Fitting a minibinder to a Flammeovirga DUF1569 protein

Near the end of a short helix in our target, a DUF1569 domain-containing protein from Flammeovirga, a phenylalanine offers its ring to a binder. Around it lie leucines, valines and several positively charged side chains, and a second phenylalanine sits in the preceding loop.

The target sequence: MLLETEIQKLENLLHSEHFEQVNTSISARGVDWHVEHSLKAINLMIEGLIQSNPELYSPSFNLGWRVVKFLNKIPRGKAKAPKYSDNTNEVIMANVQAELEKTKKLVLQVDNLPENAFIKHFAFGHLNVKATKKLMYIHTNHHIKIIEDILK

The starting 74-residue minibinder: QKLSPEAKRELYEIFPDMNLEEVVKQAEEFLNNPEMQKMVEDFYDDGGAPGEDADEEDAALMRALLRIVRAARQ

Folding the sequences together gives this model.
Amino acid sequence: MLLETEIQKLENLLHSEHFEQVNTSISARGVDWHVEHSLKAINLMIEGLIQSNPELYSPSFNLGWRVVKFLNKIPRGKAKAPKYSDNTNEVIMANVQAELEKTKKLVLQVDNLPENAFIKHFAFGHLNVKATKKLMYIHTNHHIKIIEDILK
Amino acid sequence: QKLSPEAKRELYEIFPDMNLEEVVKQAEEFLNNPEMQKMVEDFYDDGGAPGEDADEEDAALMRALLRIVRAARQ
Repeated sequence: MLLETEIQKLENLLHSEHFEQVNTSISARGVDWHVEHSLKAINLMIEGLIQSNPELYSPSFNLGWRVVKFLNKIPRGKAKAPKYSDNTNEVIMANVQAELEKTKKLVLQVDNLPENAFIKHFAFGHLNVKATKKLMYIHTNHHIKIIEDILK
Repeated sequence: QKLSPEAKRELYEIFPDMNLEEVVKQAEEFLNNPEMQKMVEDFYDDGGAPGEDADEEDAALMRALLRIVRAARQ
């Protein structure tokens, strides 16, 4: 699965000598922040899927989601708004390692969920398992590309 | 930014089973974000490939959005 490949990249970065590297011309945040942010976002989305009642899944037309899905990317600027993943605290490696271990366990559960388990995304509305897997990939890949630019 | 009658007709042809007022509302909200406009333009200017799950409705939508963005610059 493409998401699992992105998670492996995050793990490699966590153990890299460059984990704390910063390049403010690319991002106000360092590699460590982007790794932690990506893992927390994956974990929150999977937990949302698990906690949902699939009988309440009620998708509607969402132009923004269709565009993001088509482009296979999101903008780097101010379009991203979820506050739950916008951590301003110092990144502590032990916490990131714990988040990664949680991600590894949660990912194993995704393919066993009912098809219409869903998250309520602030911008895209209801996203079922298939759509949420796509978003997790797009979001993680977005941050990995920022990290790659930081490390150039 | 308000859509022209031509742009609204194009969206109706893509999504004839949808509530046109809702589609137009979302298109106007999307296009009022300059970063979204830039993303649409850059995709076509850079020769980007659509995501694996893209369908013809999505492709038609993207072409319509590009025309709308370019028309607004004239």

All structures and outcomes here are computed predictions, untested by experiment. Edits are always to the binder, and each mutant is built on and compared with the current lead, initially the starting design.

For E35→L + L61→I + M62→L, the predicted effect on binding is unfavorable. In helix 3, position 35 loses its hydrogen bond to the backbone of target K78. In helix 4, isoleucine 61 keeps target R66 but lets go of L63, while leucine 62 preserves methionine's partners.

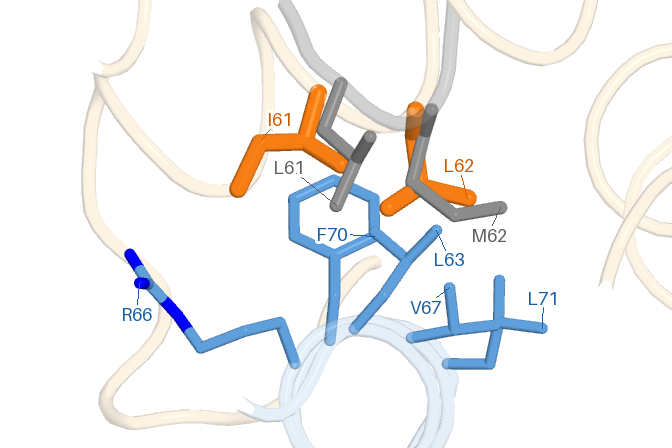
M62→L and L61→I near target L63, R66 and F70, with old side chains gray, new ones orange and target residues blue. The close-ups each come from a single predicted structure, whose polar contacts are dashed; the text counts only contacts that most of the models share.

If Q26→N + D53→Q + L61→W is introduced, binding is expected to weaken sharply. Q26, in helix 2, hydrogen bonds to the target backbone at F61 and L63, whereas the shorter asparagine keeps only the L63 bond. Glutamine 53 bonds to target K134, and the tryptophan meets target F61, possibly displacing binder F15 and V23.

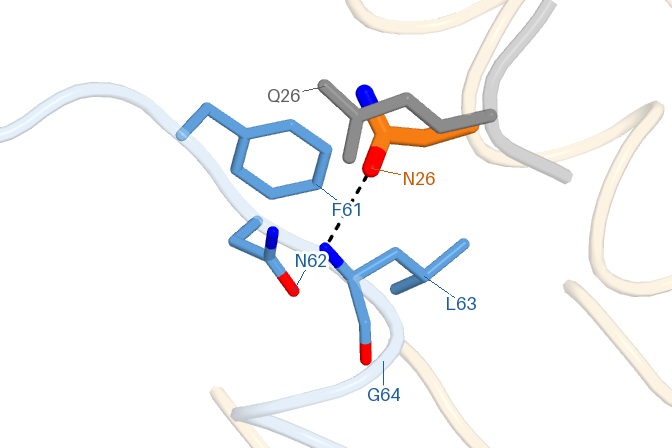
Q26→N beside target F61, N62 and L63.

The F15→Y + E35→Q + L61→F mutant is predicted to perform far worse than the current lead. Loop position 15 leaves target F61 to hydrogen bond with R66, and the new phenylalanine takes up contact with the vacated ring. Position 35 loses its bond to target K78.

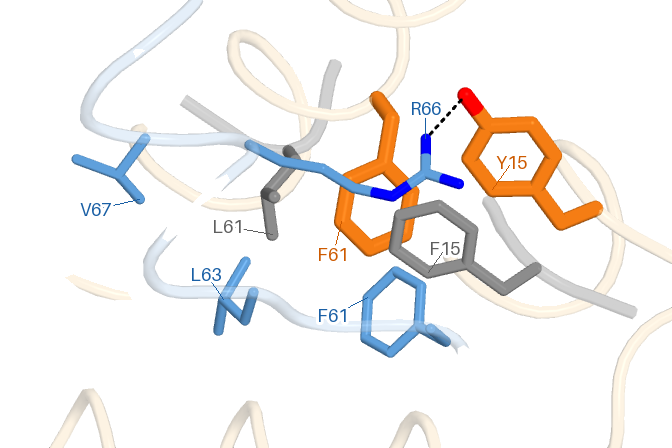
L61→F and F15→Y with target F61, L63 and R66.

V23→W, in helix 2, strongly disfavors modelled binding. Either side chain rests against target F61, but binder F30 loses target V67. Tryptophan may simply be too bulky here.

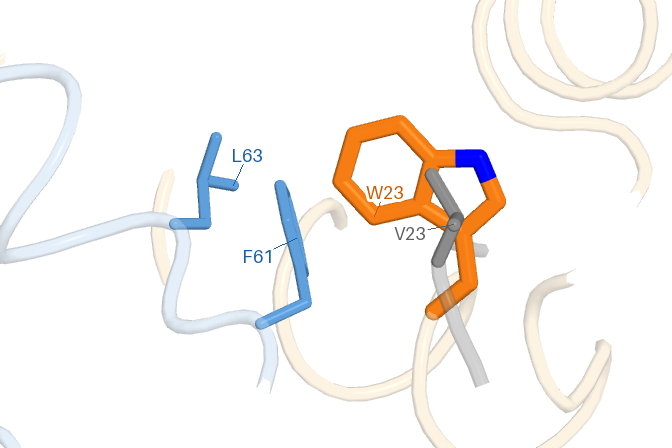
V23→W next to target F61 and L63.

The computed effect of F15→W is unfavorable. The larger ring keeps target F61 and adds R66, while binder F30 again loses V67. Touching more of the target does not guarantee a better fit.

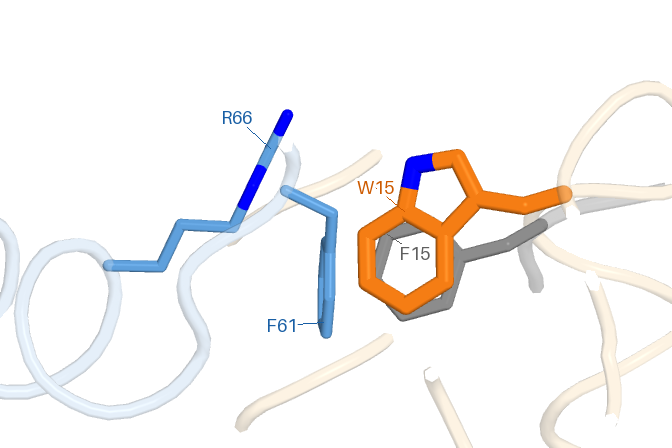
F15→W with target F61 and R66.

With L31→M in helix 2, binding is predicted to improve, and this mutant becomes the current lead. Neither side chain holds a lasting contact with the target. Elsewhere, binder M36 gains target V67, binder L65 gains target L63, and binder F30 loses V67. The previous two mutants share these shifts, so the contacts do not explain the gain.

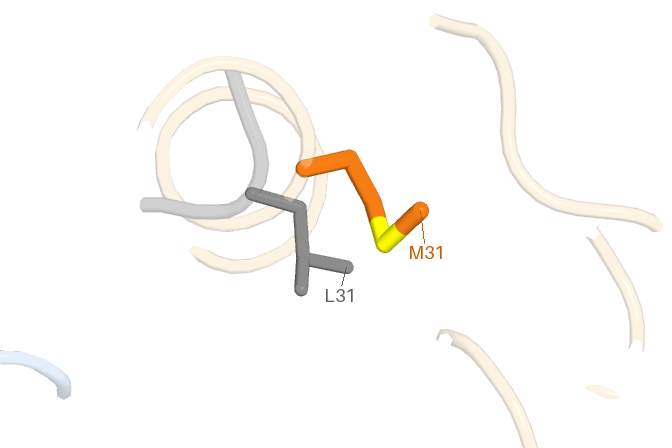
L31→M, with no target residue near enough to draw.

The E35→A mutant performs on par with the current lead in the prediction. By now the glutamate only grazes the target loop from P75 to G77, so it probably has little to lose. Alanine settles against P75, but the edit is not kept.

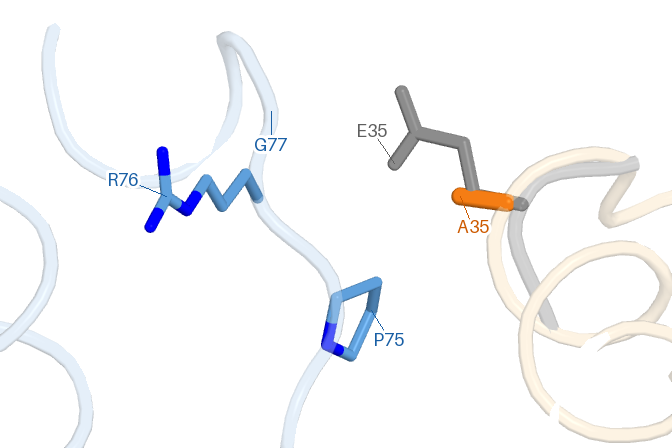
E35→A beside target P75, R76 and G77.

E35→A + D55→T + A64→L has a neutral influence on predicted binding, leaving the current lead in place. Alanine again meets target P75, while positions 55 and 64 stay off the interface. Binder D53 gains a salt bridge to target K130, and binder E57 loses one to R66.

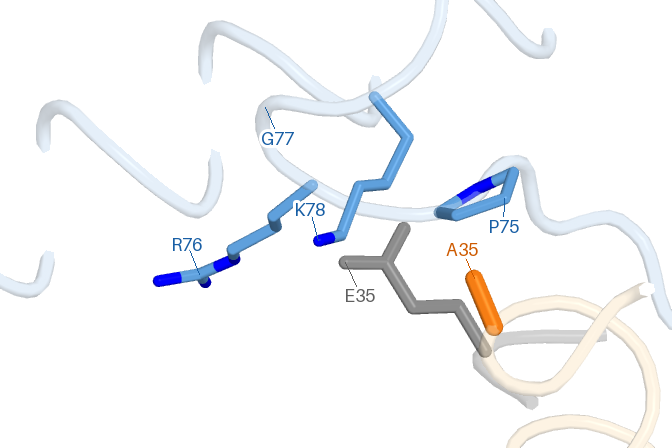
E35→A along the target stretch from P75 to K78.

For F30→M, in helix 2, the modelled effect is strongly unfavorable. Methionine keeps target L63 and adds V67, but binder A59, L61 and L65 lose contact with target F70, R66 and L63, respectively. The rigid ring may help position helix 4.

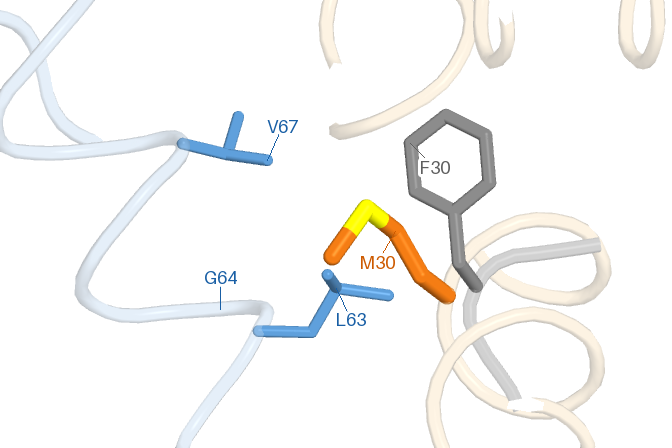
F30→M near target L63, G64 and V67.

If the binder takes F43→I + P50→F + M62→L, binding is expected to fall steeply. Position 43, in helix 3, gives up target F70, and position 62 gives up V67. Loop position 50 stays on F70. Any of the three edits could be responsible.

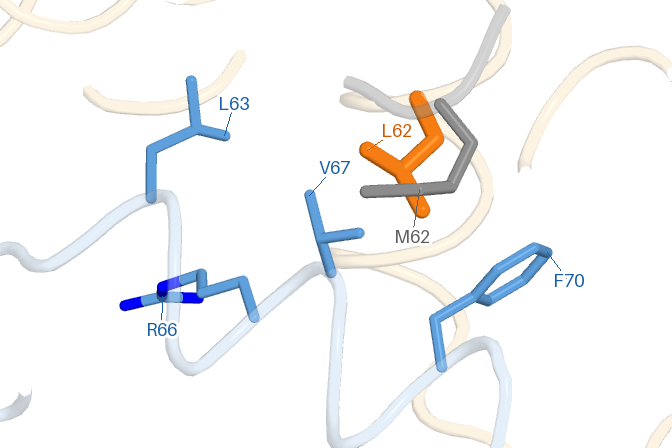
M62→L with target R66, V67 and F70.

The D58→E + M62→A + L65→P mutant is predicted to fare far worse than the current lead. The original helix 4 residues form salt bridges with target R66 and K69 and cover V67, F70 and L63. The mutant cannot be placed reliably, perhaps because proline, lacking a backbone NH, disrupts the helix at position 65.

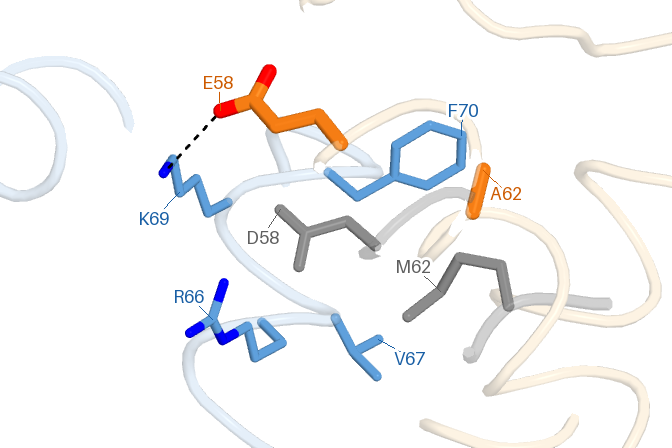
D58→E and M62→A with target R66, V67, K69 and F70.

V23→I + Q26→F + G51→S heavily disfavors computed binding. Position 23 comes away from target F61, and phenylalanine 26 cannot make glutamine's hydrogen bonds. Loop position 51 trades its backbone bond with target F70 for contacts with N72 and K134.

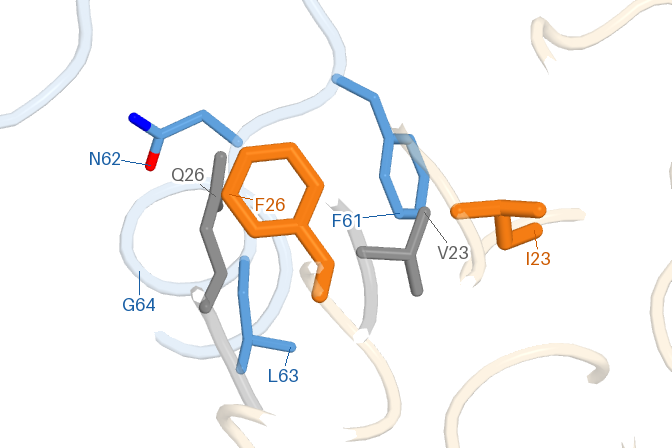
Q26→F and V23→I beside target F61, N62 and L63.

On its own, M62→A has a strongly unfavorable predicted effect. Alanine still touches target F70 but no longer reaches V67. Although binder F30 and L66 pick up that valine, a lone methyl group probably leaves this central spot underfilled.

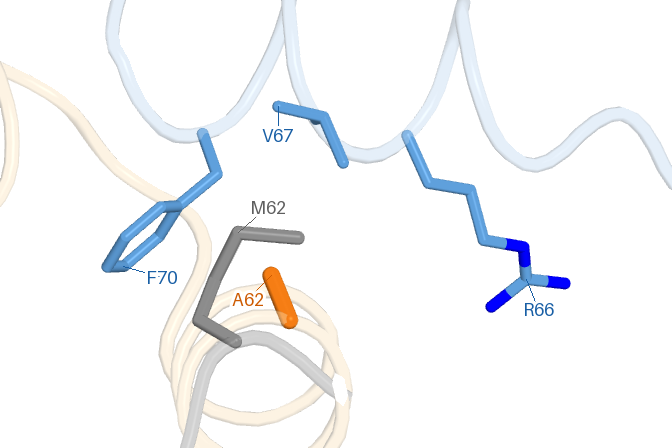
M62→A near target R66, V67 and F70.

With L65→W, binding is expected to weaken greatly. Leucine lies against target L63, whereas the mutant finds no dependable binding arrangement, suggesting too little room for tryptophan.

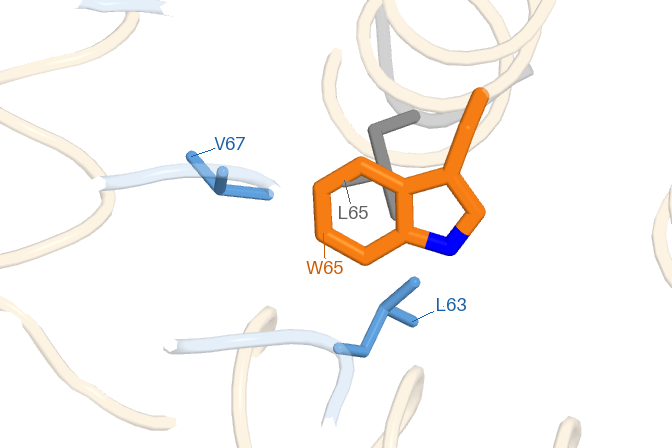
L65→W with target L63 and V67.

In the model, A27→K + E35→L + D58→G performs far below the current lead. Position 27 still only brushes target L63, and leucine 35 meets P75. Glycine 58 forfeits the salt bridges to target R66 and K69, and its flexibility may also loosen helix 4.

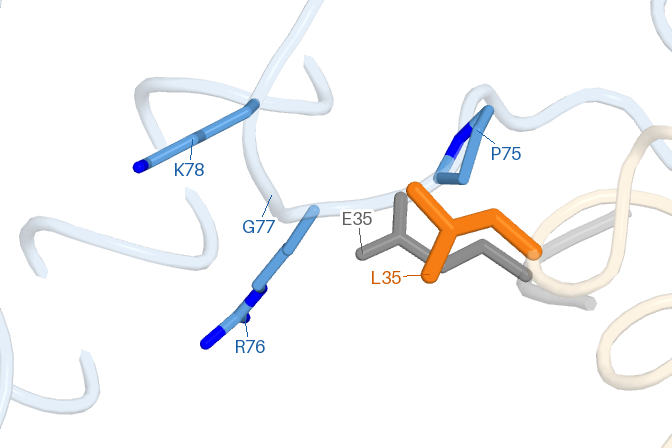
E35→L beside target P75 through K78.

Y12→A + E35→A + M62→P favors predicted binding, and all three edits join the current lead. Position 12, in helix 1, stays off the interface, and alanine 35 meets target P75. Proline keeps target F70 and exchanges V67 for L71, while binder L61 picks up V67. Binder D53 gains a salt bridge to target K134, as those from binder E57 to R66 and D58 to K69 disappear. E35→A was neutral alone, which points to the other edits or the combination.

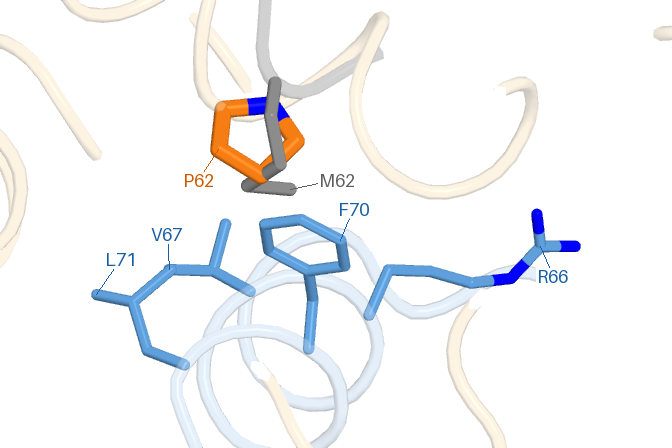
M62→P among target V67, F70 and L71.

The computed effect of M36→V is severely unfavorable. From helix 3, methionine spans target V67, V68 and P75. Short, branched valine probably cannot cover that distance, and the mutant's position on the target becomes uncertain.

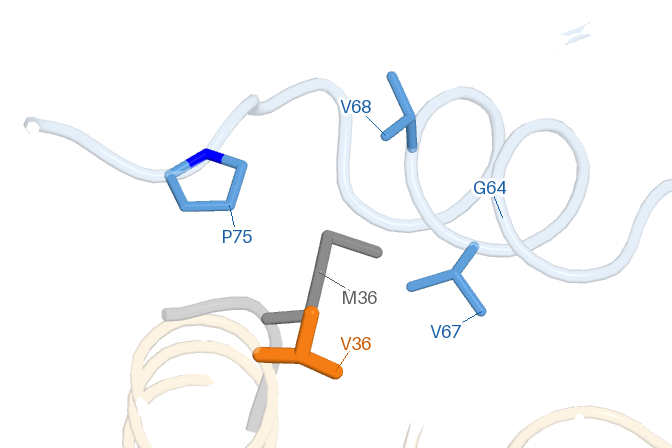
M36→V with target V67, V68 and P75.

If D46→A is made in helix 3, binding is predicted to weaken. Neither residue engages the target consistently, yet binder L61 loses target V67 and binder P62 loses L71. The cause appears to be indirect.

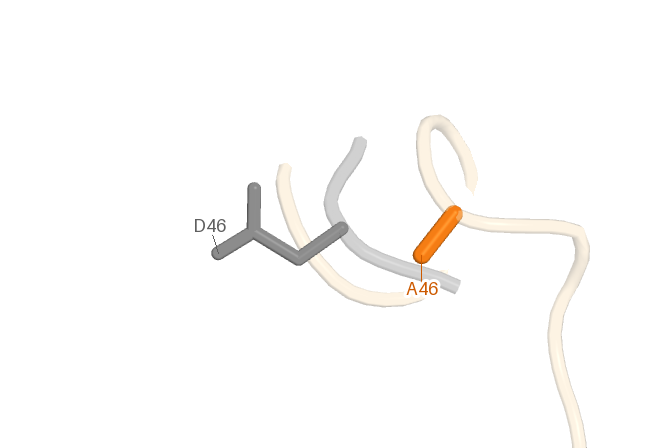
D46→A, with no target residue within drawing range.

The F43→Y + E52→D + P62→L mutant is expected to roughly match the current lead, which stays unchanged. Tyrosine retains target F70 and L71, and loop position 52 remains off the interface. Leucine 62 adds target V67 as binder L61 loses it, and salt bridges to target R66 and K69 return.

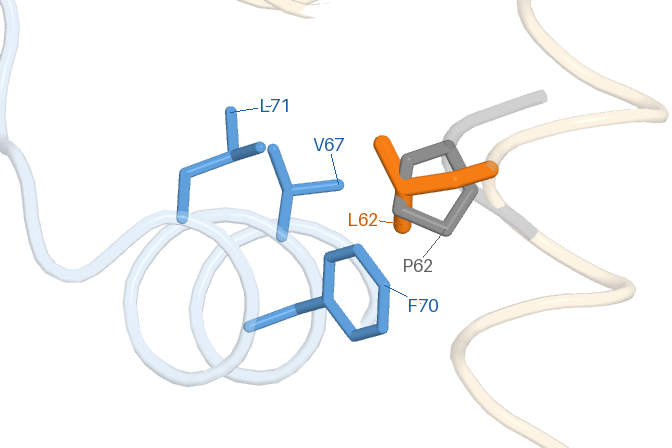
P62→L against target V67, F70 and L71.

The best design overall carries Y12→A + L31→M + E35→A + M62→P. It has a confidently modelled interface and is predicted to bind better than the start.

Its sequence: QKLSPEAKRELAEIFPDMNLEEVVKQAEEFMNNPAMQKMVEDFYDDGGAPGEDADEEDAALPRALLRIVRAARQ

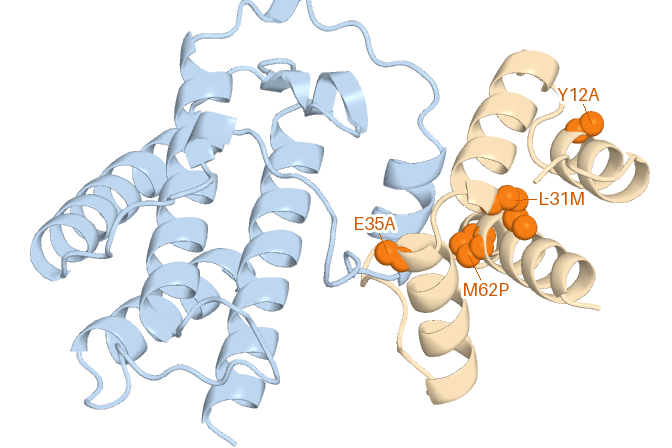
The whole final complex, with the target pale blue, the binder pale orange and side chains that differ from the start as orange spheres.

The predictions favor a closely fitted, mostly hydrophobic surface. Binder F15, M18 and V23 gather around target F61, beside a glutamine at 26 that hydrogen bonds to the target backbone. Target F70 is met by an aromatic ring at binder position 43, by P50, A54 and A59, and by the backbone of G51. Along the target helix and the loop after it, the favored binder has phenylalanine at 30, long methionines at 36 and 39, and leucines at 61 and 65. Position 62 seems to need more nonpolar bulk than alanine offers, with methionine, proline or leucine serving depending on the accompanying edits.

Acidic binder residues complement the target's nearby positive charges, though individual salt bridges come and go. The predictions argue against tryptophan at 15, 23 or 65, methionine at 30 and valine at 36. They also favor methionine at 31 and aspartate at 46, so positions with no lasting target contact deserve attention too.